The target, an HTH hxlR-type domain-containing protein from Eubacteriales, poses a problem of mixed chemistry. Its site sets aromatic and aliphatic side chains among acidic and basic ones, across helices and loops. A binder has to cover greasy surface without burying charges that lack a partner.

Target sequence: MKPQTTMTEGFKLIHDIFRLRWIPEIISTIGEGYHGYNEILSQIDFLSNTELNRKLKVLLERNVIDKKESEGYYLNEFGEDLHHIFKHFSDMSDKYLT

Starting binder, a nanobody: EVQLVESGGGLVQAGESLRLSCAASGSLLRYSLIGWYRQPPGKQREGVAAINLQGSPYYAESVKGRFAISKANAKNTVYLQMNSLRPEDTAVYYCKVKRRLESYWGQGTQVTVSS

A model of the two together, with the target as the first chain:
């Protein structure tokens, strides 16, 4: 039995992004106004250059962020929606799990 | 309004263990990057261990295998278990919580390891 295509594709898309290490922190940092590479790196302790480079590449490929030359990285509409979804899931997890 | 209180420091001999605690006010530990940092005598503050938003632990190379970070959300407390202590671990240990771009630091607890 196959789930509905639209809902299943949406769930998989969100899950495949949120399961990656540091992704919630990176999306949140960009969404709160840190757009430069070094700014993002400095806001997330223990995040390495290698990890940040790899995750920014993934976010670009998945159309979550855009890079504006000389200005840095910005959430596009999809990225903003992911940021809101993460906040909501975090609130629900806090409310209904220990 | 935010308070972080470290405890558990003291004077121990090399090879012994200590457990540091950091009690936080409110629900500060939820959805935060949480970590332990230390400042050795005459040196800059350095990172020791952290728990990211997904709950994964990270450690400085110098403490891997000897230190373990954990948290108890129900007690609003983060811990640092320090085993096989060395004189080089002597420092003031601070907990730090970062929530929504704001960083909060405790006042520190002294750990002194004698040879």
């Amino acid at each position: 039995m196959k789930p509905q295509t639209t809902m299943t594709e949406g769930f998989k898309l969100i899950h495949d992004i949120f399961r990656l290490r540091w992704i919630p922190e990176i999306i949140s940092t960009i969404g709160e106004g840190y757009h430069g590479y070094n700014e993002i790196l400095s806001q997330i302790d223990f995040l390495s250059n290698t990890e940040l480079n790899r995750k920014l590449k993934v976010l670009l490929e998945r159309n979550v962020i855009d890079k504006k030359e000389s200005e840095g990285y910005y959430l596009n509409e999809f990225g903003e929606d992911l940021h809101h979804i993460f906040k909501h899931f975090s609130d629900m997890s806090d409310k209904y799990l220990t | 309004e935010v308070q972080l209180v470290e405890s558990g420091g003291g004077l121990v001999q090399a090879g012994e263990s200590l457990r540091l605690s950091c009690a936080a006010s409110g629900s500060l530990l939820r959805y935060s990057l949480i970590g332990w940092y230390r400042q050795p005598p005459g040196k800059q503050r350095e990172g020791v261990a952290a728990i990211n938003l997904q709950g994964s632990p990270y450690y400085a190379e110098s403490v891997k295998g000897r230190f373990a970070i954990s948290k108890a959300n129900a007690k609003n407390t983060v811990y640092l278990q320090m085993n096989s202590l060395r004189p080089e671990d002597t420092a003031v240990y601070y907990c730090k919580v970062k929530r929504r771009l704001e960083s909060y630091w405790g006042q520190g607890t002294q750990v002194t390891v004698s040879s």

Positions run sequentially along each chain, rather than by an antibody numbering scheme. All structures here are computed, and every statement about binding comes from a prediction rather than a measurement. Each variant puts mutations into the template, the best binder so far, and is compared with it.

## Position 33

Q: For binding to the target, is the variant with L to P at position 33 an upgrade or a downgrade?

A: A predicted downgrade. In CDR1, L33 rests against the target's I44, whereas the variant cannot be placed reliably. Proline may distort the backbone here.

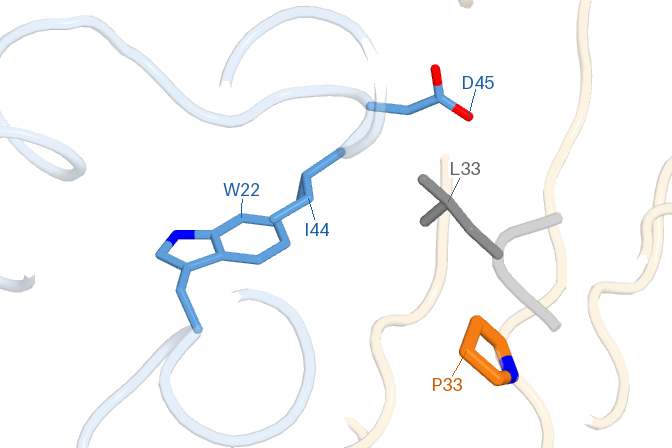
L to P at position 33 near target W22, I44 and D45, with the old side chain gray, the new orange and the target blue. Each close-up shows one of several predicted models, with close polar atoms joined by dashes; the text counts only contacts that most of the models share.

## Positions 50 and 96

Q: Does the variant with A to S at position 50 and K to R at position 96 lose affinity?

A: Yes, predicted affinity is lost. A50 in CDR2 touches target F46, and K96 in CDR3 forms a salt bridge with target D45. The variant has no dependable modelled pose, so contacts cannot show which mutation is responsible.

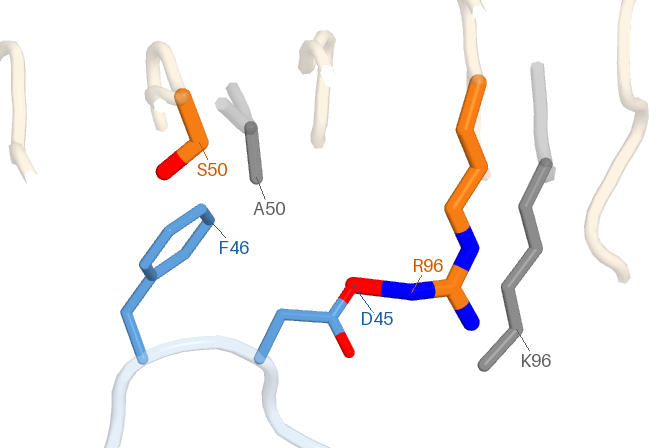
A to S at position 50 and K to R at position 96, with target D45 and F46.

## Position 56

Q: Does S to D at position 56 gain or lose affinity compared with the template?

A: It gains predicted affinity and becomes the template. S56 in CDR2 has no stable partner, while D56 lies against target R21, where a negative charge plausibly helps. Elsewhere, binder R100 gains a salt bridge with target D94.

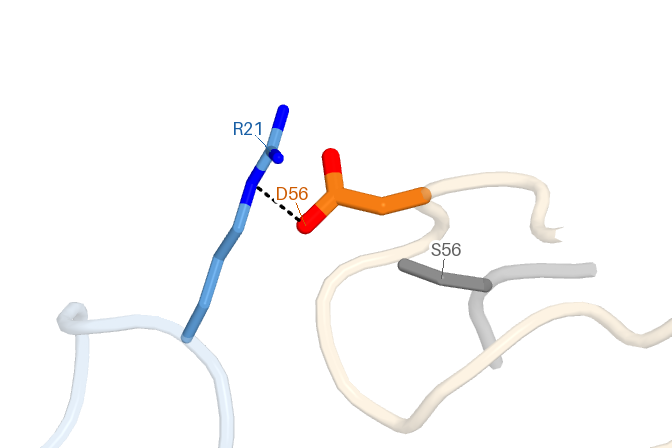
S to D at position 56, with target R21.

## Positions 33 and 57

Q: What's the binding verdict on L to F at position 33 with P to L at position 57?

A: Favorable: stronger predicted binding, and both mutations are kept. L33 now touches target D45, and the larger F33 reaches F46 as well, suggesting useful aromatic packing. Neither residue at CDR2 position 57 makes lasting contact, though removing proline could alter the loop.

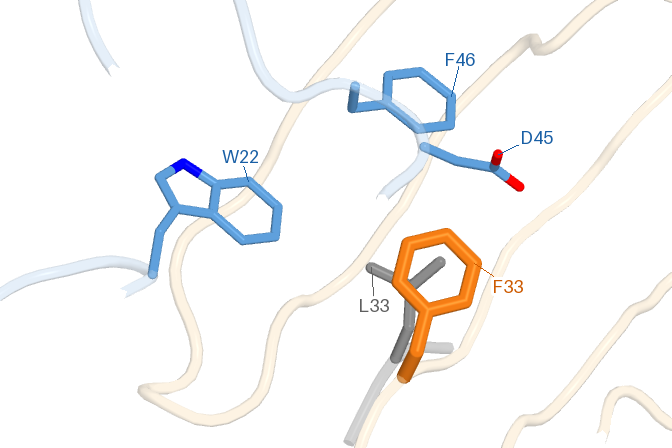
L to F at position 33, with target W22, D45 and F46.

## Position 30

Q: Is R to T at position 30 an upgrade or a downgrade for binding?

A: Neither; it is a sideways move in the prediction, and the template stays. This CDR1 position trades packing on target L97 for packing on S93. Binder D56 loses the salt bridge it has by now with R21, but new hydrogen bonds to the target's backbone may compensate.

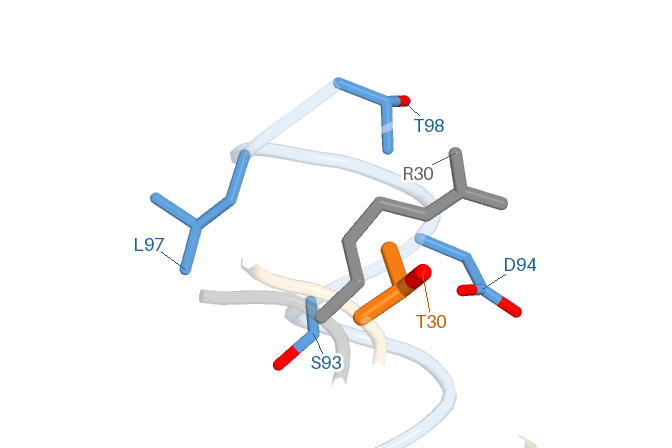
R to T at position 30, with target S93, D94, L97 and T98.

## Positions 52 and 100

Q: Does N to L at position 52 with R to G at position 100 cost affinity?

A: Yes, computed affinity falls. In CDR2, L52 sits against target W22 just as N52 does. In CDR3, glycine gives up R100's packing on S90 and its salt bridges to D91 and D94. That seems the likelier cause, though binder Y58 also loses its hydrogen bond to W22.

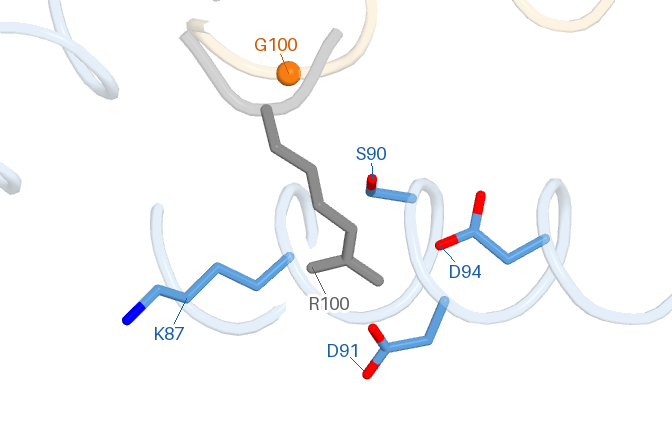
R to G at position 100, with target K87, S90, D91 and D94.

## Positions 55 and 58

Q: Is affinity gained or lost with G to D at position 55 and Y to I at position 58?

A: It is predicted to be gained, and both CDR2 mutations carry forward. Position 55 makes no steady contact either way. I58 lacks tyrosine's hydrogen bond to target W22 but still packs on W22 and F46. Binder F33 now reaches W22 and framework Y37 reaches F46, so the smaller side chain may let its neighbors settle closer.

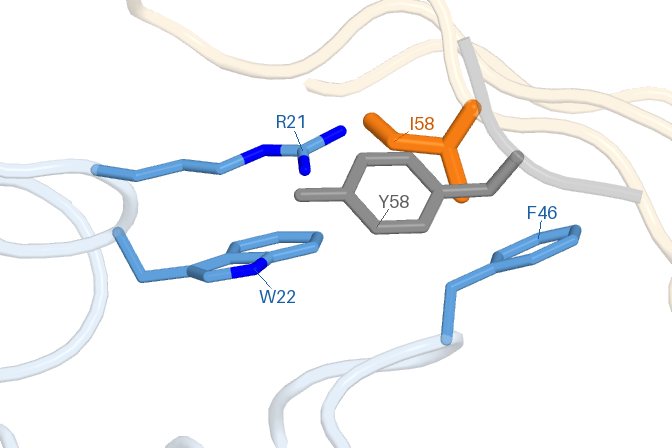
Y to I at position 58, with target R21, W22 and F46.

## Positions 28 and 56

Q: What's the verdict on L to I at position 28 with D to A at position 56?

A: Unfavorable: weaker predicted binding. L28 in CDR1 only grazes target D94, and I28 has no regular partner. A56 still touches target R21 but cannot form aspartate's salt bridge, probably the greater loss.

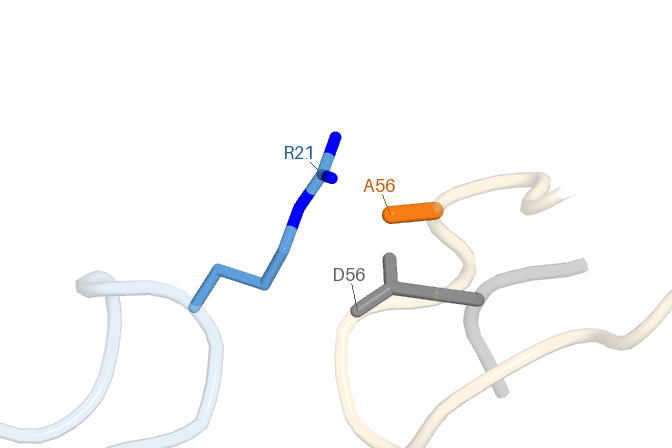
D to A at position 56, with target R21.

## Positions 33 and 58

Q: Is F to L at position 33 with I to Y at position 58 an upgrade or a downgrade?

A: A downgrade, as modelled. L33 keeps target D45 but loses phenylalanine's reach to W22 and F46. Y58 restores the hydrogen bond to W22 without rescuing the variant, which suggests that packing matters more on this aromatic patch.

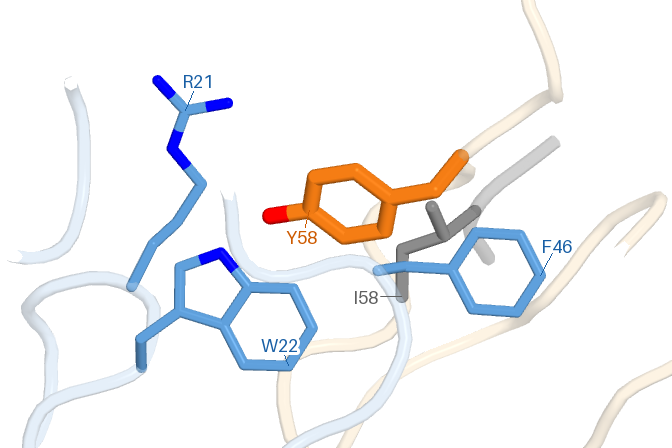
I to Y at position 58, with target R21, W22 and F46.

## Positions 52, 54, 99 and 103

Q: Is affinity lost by combining N to R at position 52, Q to F at position 54, R to M at position 99 and S to G at position 103?

A: No, predicted affinity rises, and this becomes the template. R52 keeps asparagine's contact with target W22, lies along R21 despite their like charges, and forms a salt bridge with E25. In CDR2, F54 merely brushes F18 and P24, giving up glutamine's hydrogen bonds to the target's backbone. In CDR3, M99 drops a salt bridge to D94, and position 103 remains without a partner. The E25 pairing is a plausible source of the gain, but no mutation is isolated.

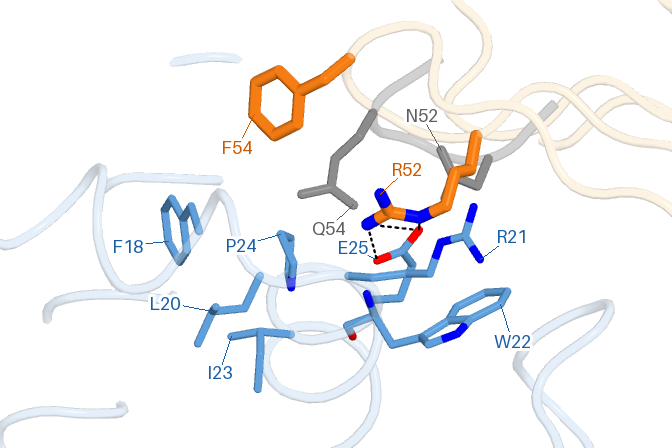
Q to F at position 54 and N to R at position 52, with target F18 and L20 through E25.

## Positions 52 and 100

Q: Does R to Y at both positions 52 and 100 gain or lose affinity?

A: It loses predicted affinity. Y52 hydrogen bonds to target E25 and the W22 backbone, while Y100 spreads over S28, E32, K87 and S90. Yet the arginines' salt bridges to E25 and D94 vanish, and binder L53 slips off P24 and E25. The added contacts apparently do not make up for this.

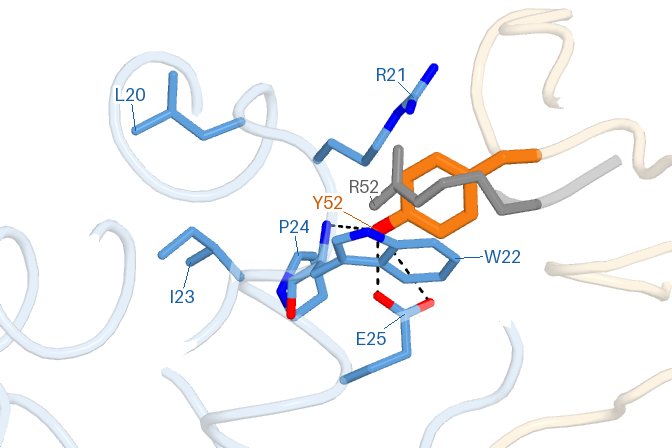
R to Y at position 52, with target L20 through E25.

## Positions 57 and 58

Q: What's the binding verdict on L to E at position 57 with I to S at position 58?

A: Unfavorable: much weaker predicted binding. E57 preserves the backbone hydrogen bond that L57 now makes to target R21. S58 hydrogen bonds to R21 and still touches F46, but leaves W22. Uncovering that ring is a likely cost.

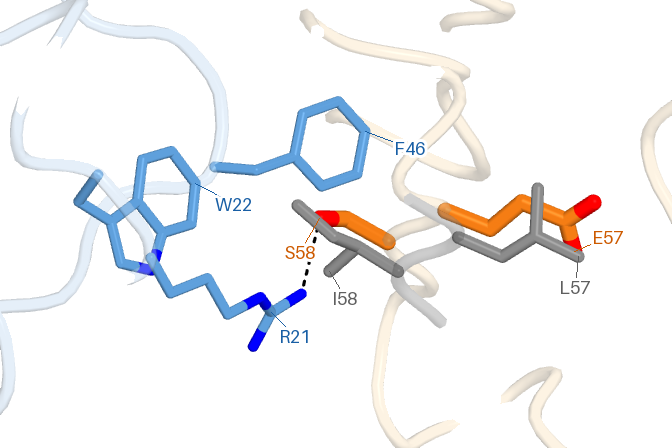
I to S at position 58 and L to E at position 57, with target R21, W22 and F46.

## Positions 53 and 57

Q: Is L to E at position 53 with L to A at position 57 an upgrade or a downgrade?

A: A large predicted downgrade. L53 in CDR2 nestles against target P24, E25 and F86, whereas E53 only skims E25, whose like charge probably repels it. A57 retains the backbone bond to R21, so suspicion falls mainly on position 53.

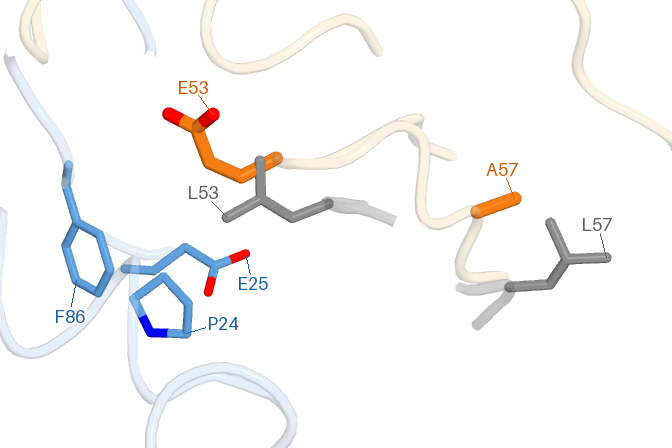
L to E at position 53 and L to A at position 57, with target P24, E25 and F86.

## Positions 53 and 101

Q: Does L to P at position 53 with L to A at position 101 lose affinity?

A: Yes, a loss is predicted. P53 abandons target P24 and F86 and hardly meets E25. In CDR3, A101 no longer reaches E32 and Y34 as leucine does. Both mutations remove hydrophobic packing, and either could contribute.

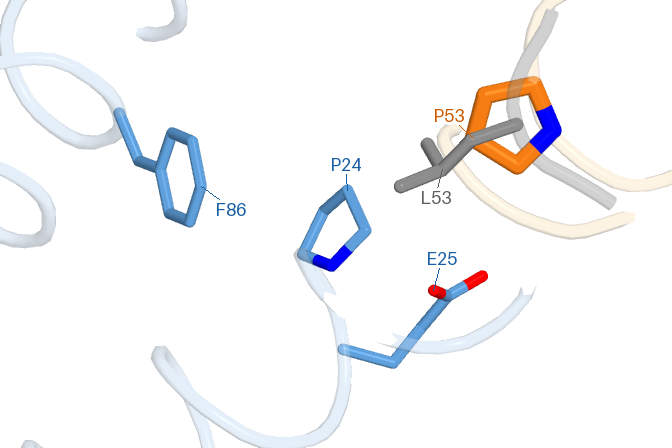
L to P at position 53, with target P24, E25 and F86.

## Positions 52 and 54

Q: Is affinity gained or lost with R to K at position 52 and F to L at position 54?

A: Much of the predicted affinity is lost. K52 keeps the E25 salt bridge and the W22 contact but leaves target R21, and L54 loses phenylalanine's light touch on F18 and P24. These modest changes do not fully explain so large a drop, but a positive charge at 52 appears insufficient by itself.

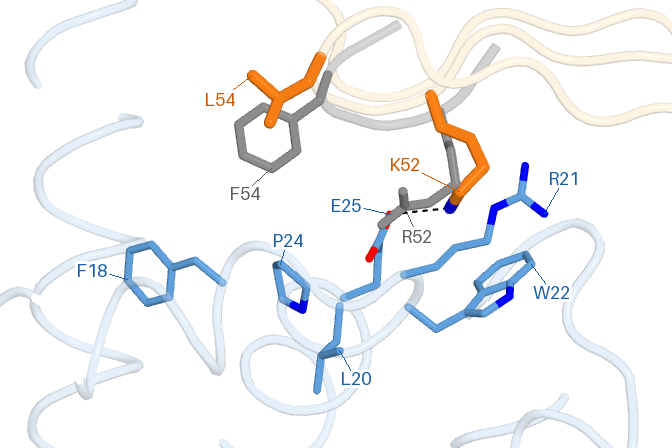
R to K at position 52 and F to L at position 54, with target F18, L20, R21, W22, P24 and E25.

## Position 56

Q: What's the binding verdict on D to S at position 56?

A: Unfavorable: far weaker binding is expected. Serine loses the salt bridge to target R21, and binder R52 and L57 let go of R21 too. This lone mutation suggests that aspartate holds R21 in place for the loop, perhaps also easing its repulsion with R52.

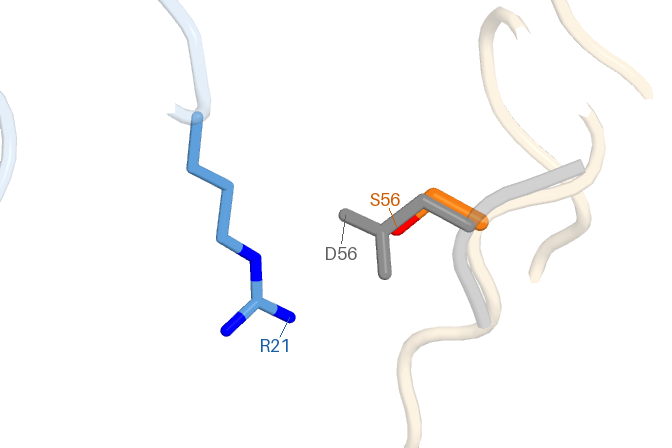
D to S at position 56, with target R21.

## Positions 52 and 56

Q: Is R to L at position 52 with D to V at position 56 an upgrade or a downgrade?

A: A steep downgrade in the prediction. L52 still touches target W22 and V56 touches R21, but the salt bridges to E25 and R21 disappear. Binder L53 also loses E25 and F86. Hydrophobic contact seems a poor substitute for these charge pairs.

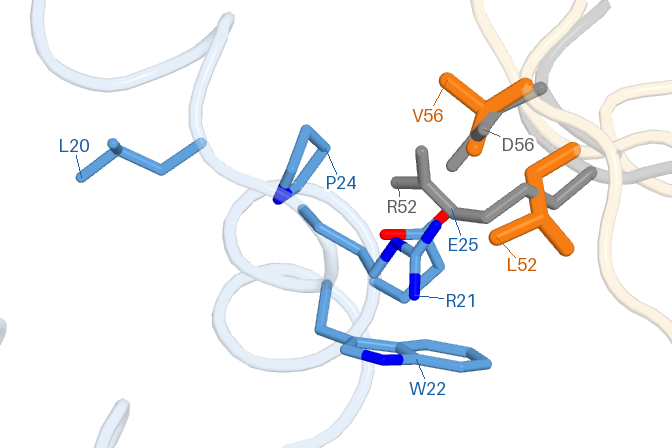
R to L at position 52 and D to V at position 56, with target L20, R21, W22, P24 and E25.

## Positions 33 and 57

Q: Does F to I at position 33 with L to F at position 57 lose affinity?

A: Yes, modelled affinity declines. I33 keeps target F46 but loses D45, and F57 only grazes R21, without the backbone hydrogen bond. Binder K98 also loses a salt bridge to D45, so the cost may be spread over both patches.

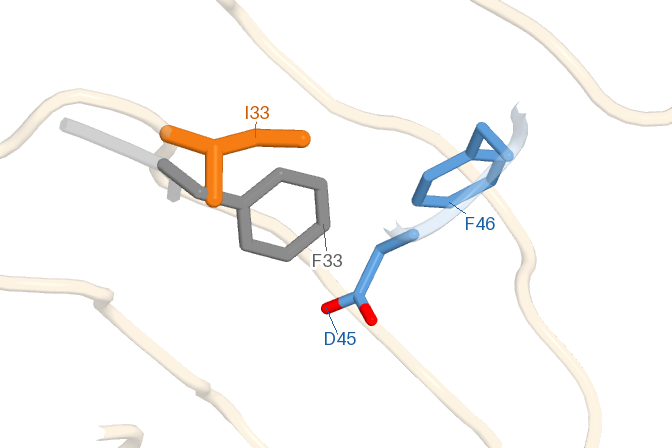
F to I at position 33, with target D45 and F46.

## What the target wants

The best design overall is the template that introduced R52, F54, M99 and G103, and it also carries F33, D55, D56, L57 and I58. It is predicted to bind far better than the start, with moderate confidence in its interface.

Final sequence: EVQLVESGGGLVQAGESLRLSCAASGSLLRYSFIGWYRQPPGKQREGVAAIRLFDDLIYAESVKGRFAISKANAKNTVYLQMNSLRPEDTAVYYCKVKMRLEGYWGQGTQVTVSS

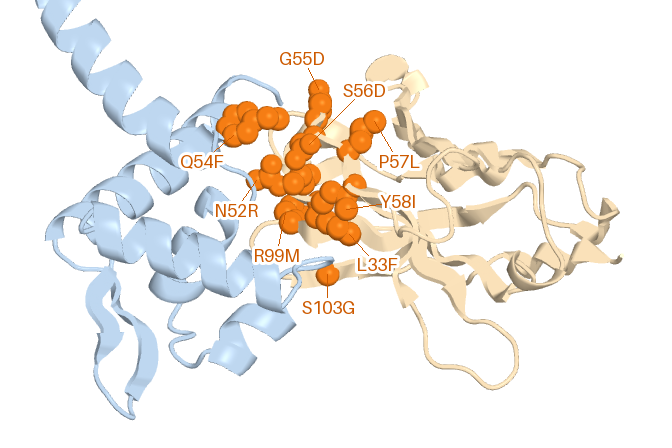
The final complex, with the target pale blue, the binder pale orange and side chains that differ from the start as orange spheres.

The predictions favor matched charges around hydrophobic packing. The clearest preference is for aspartate at binder position 56, facing target R21. Other preferences rest largely on combined mutations: arginine at 52 for E25, arginine at 100 for D94, and lysine at 96 for D45, which binder K98 and Y37 also engage. For packing, they favor phenylalanine at 33 and isoleucine at 58 around target F46 and W22, and leucine at 53 against P24 and F86.

They disfavor neutral replacements for D56, proline at 33 or 53, an acid at 53, and a small polar residue at 58. Extra hydrogen bonds are not predicted to repay lost salt bridges or lost cover over the target's aromatic rings.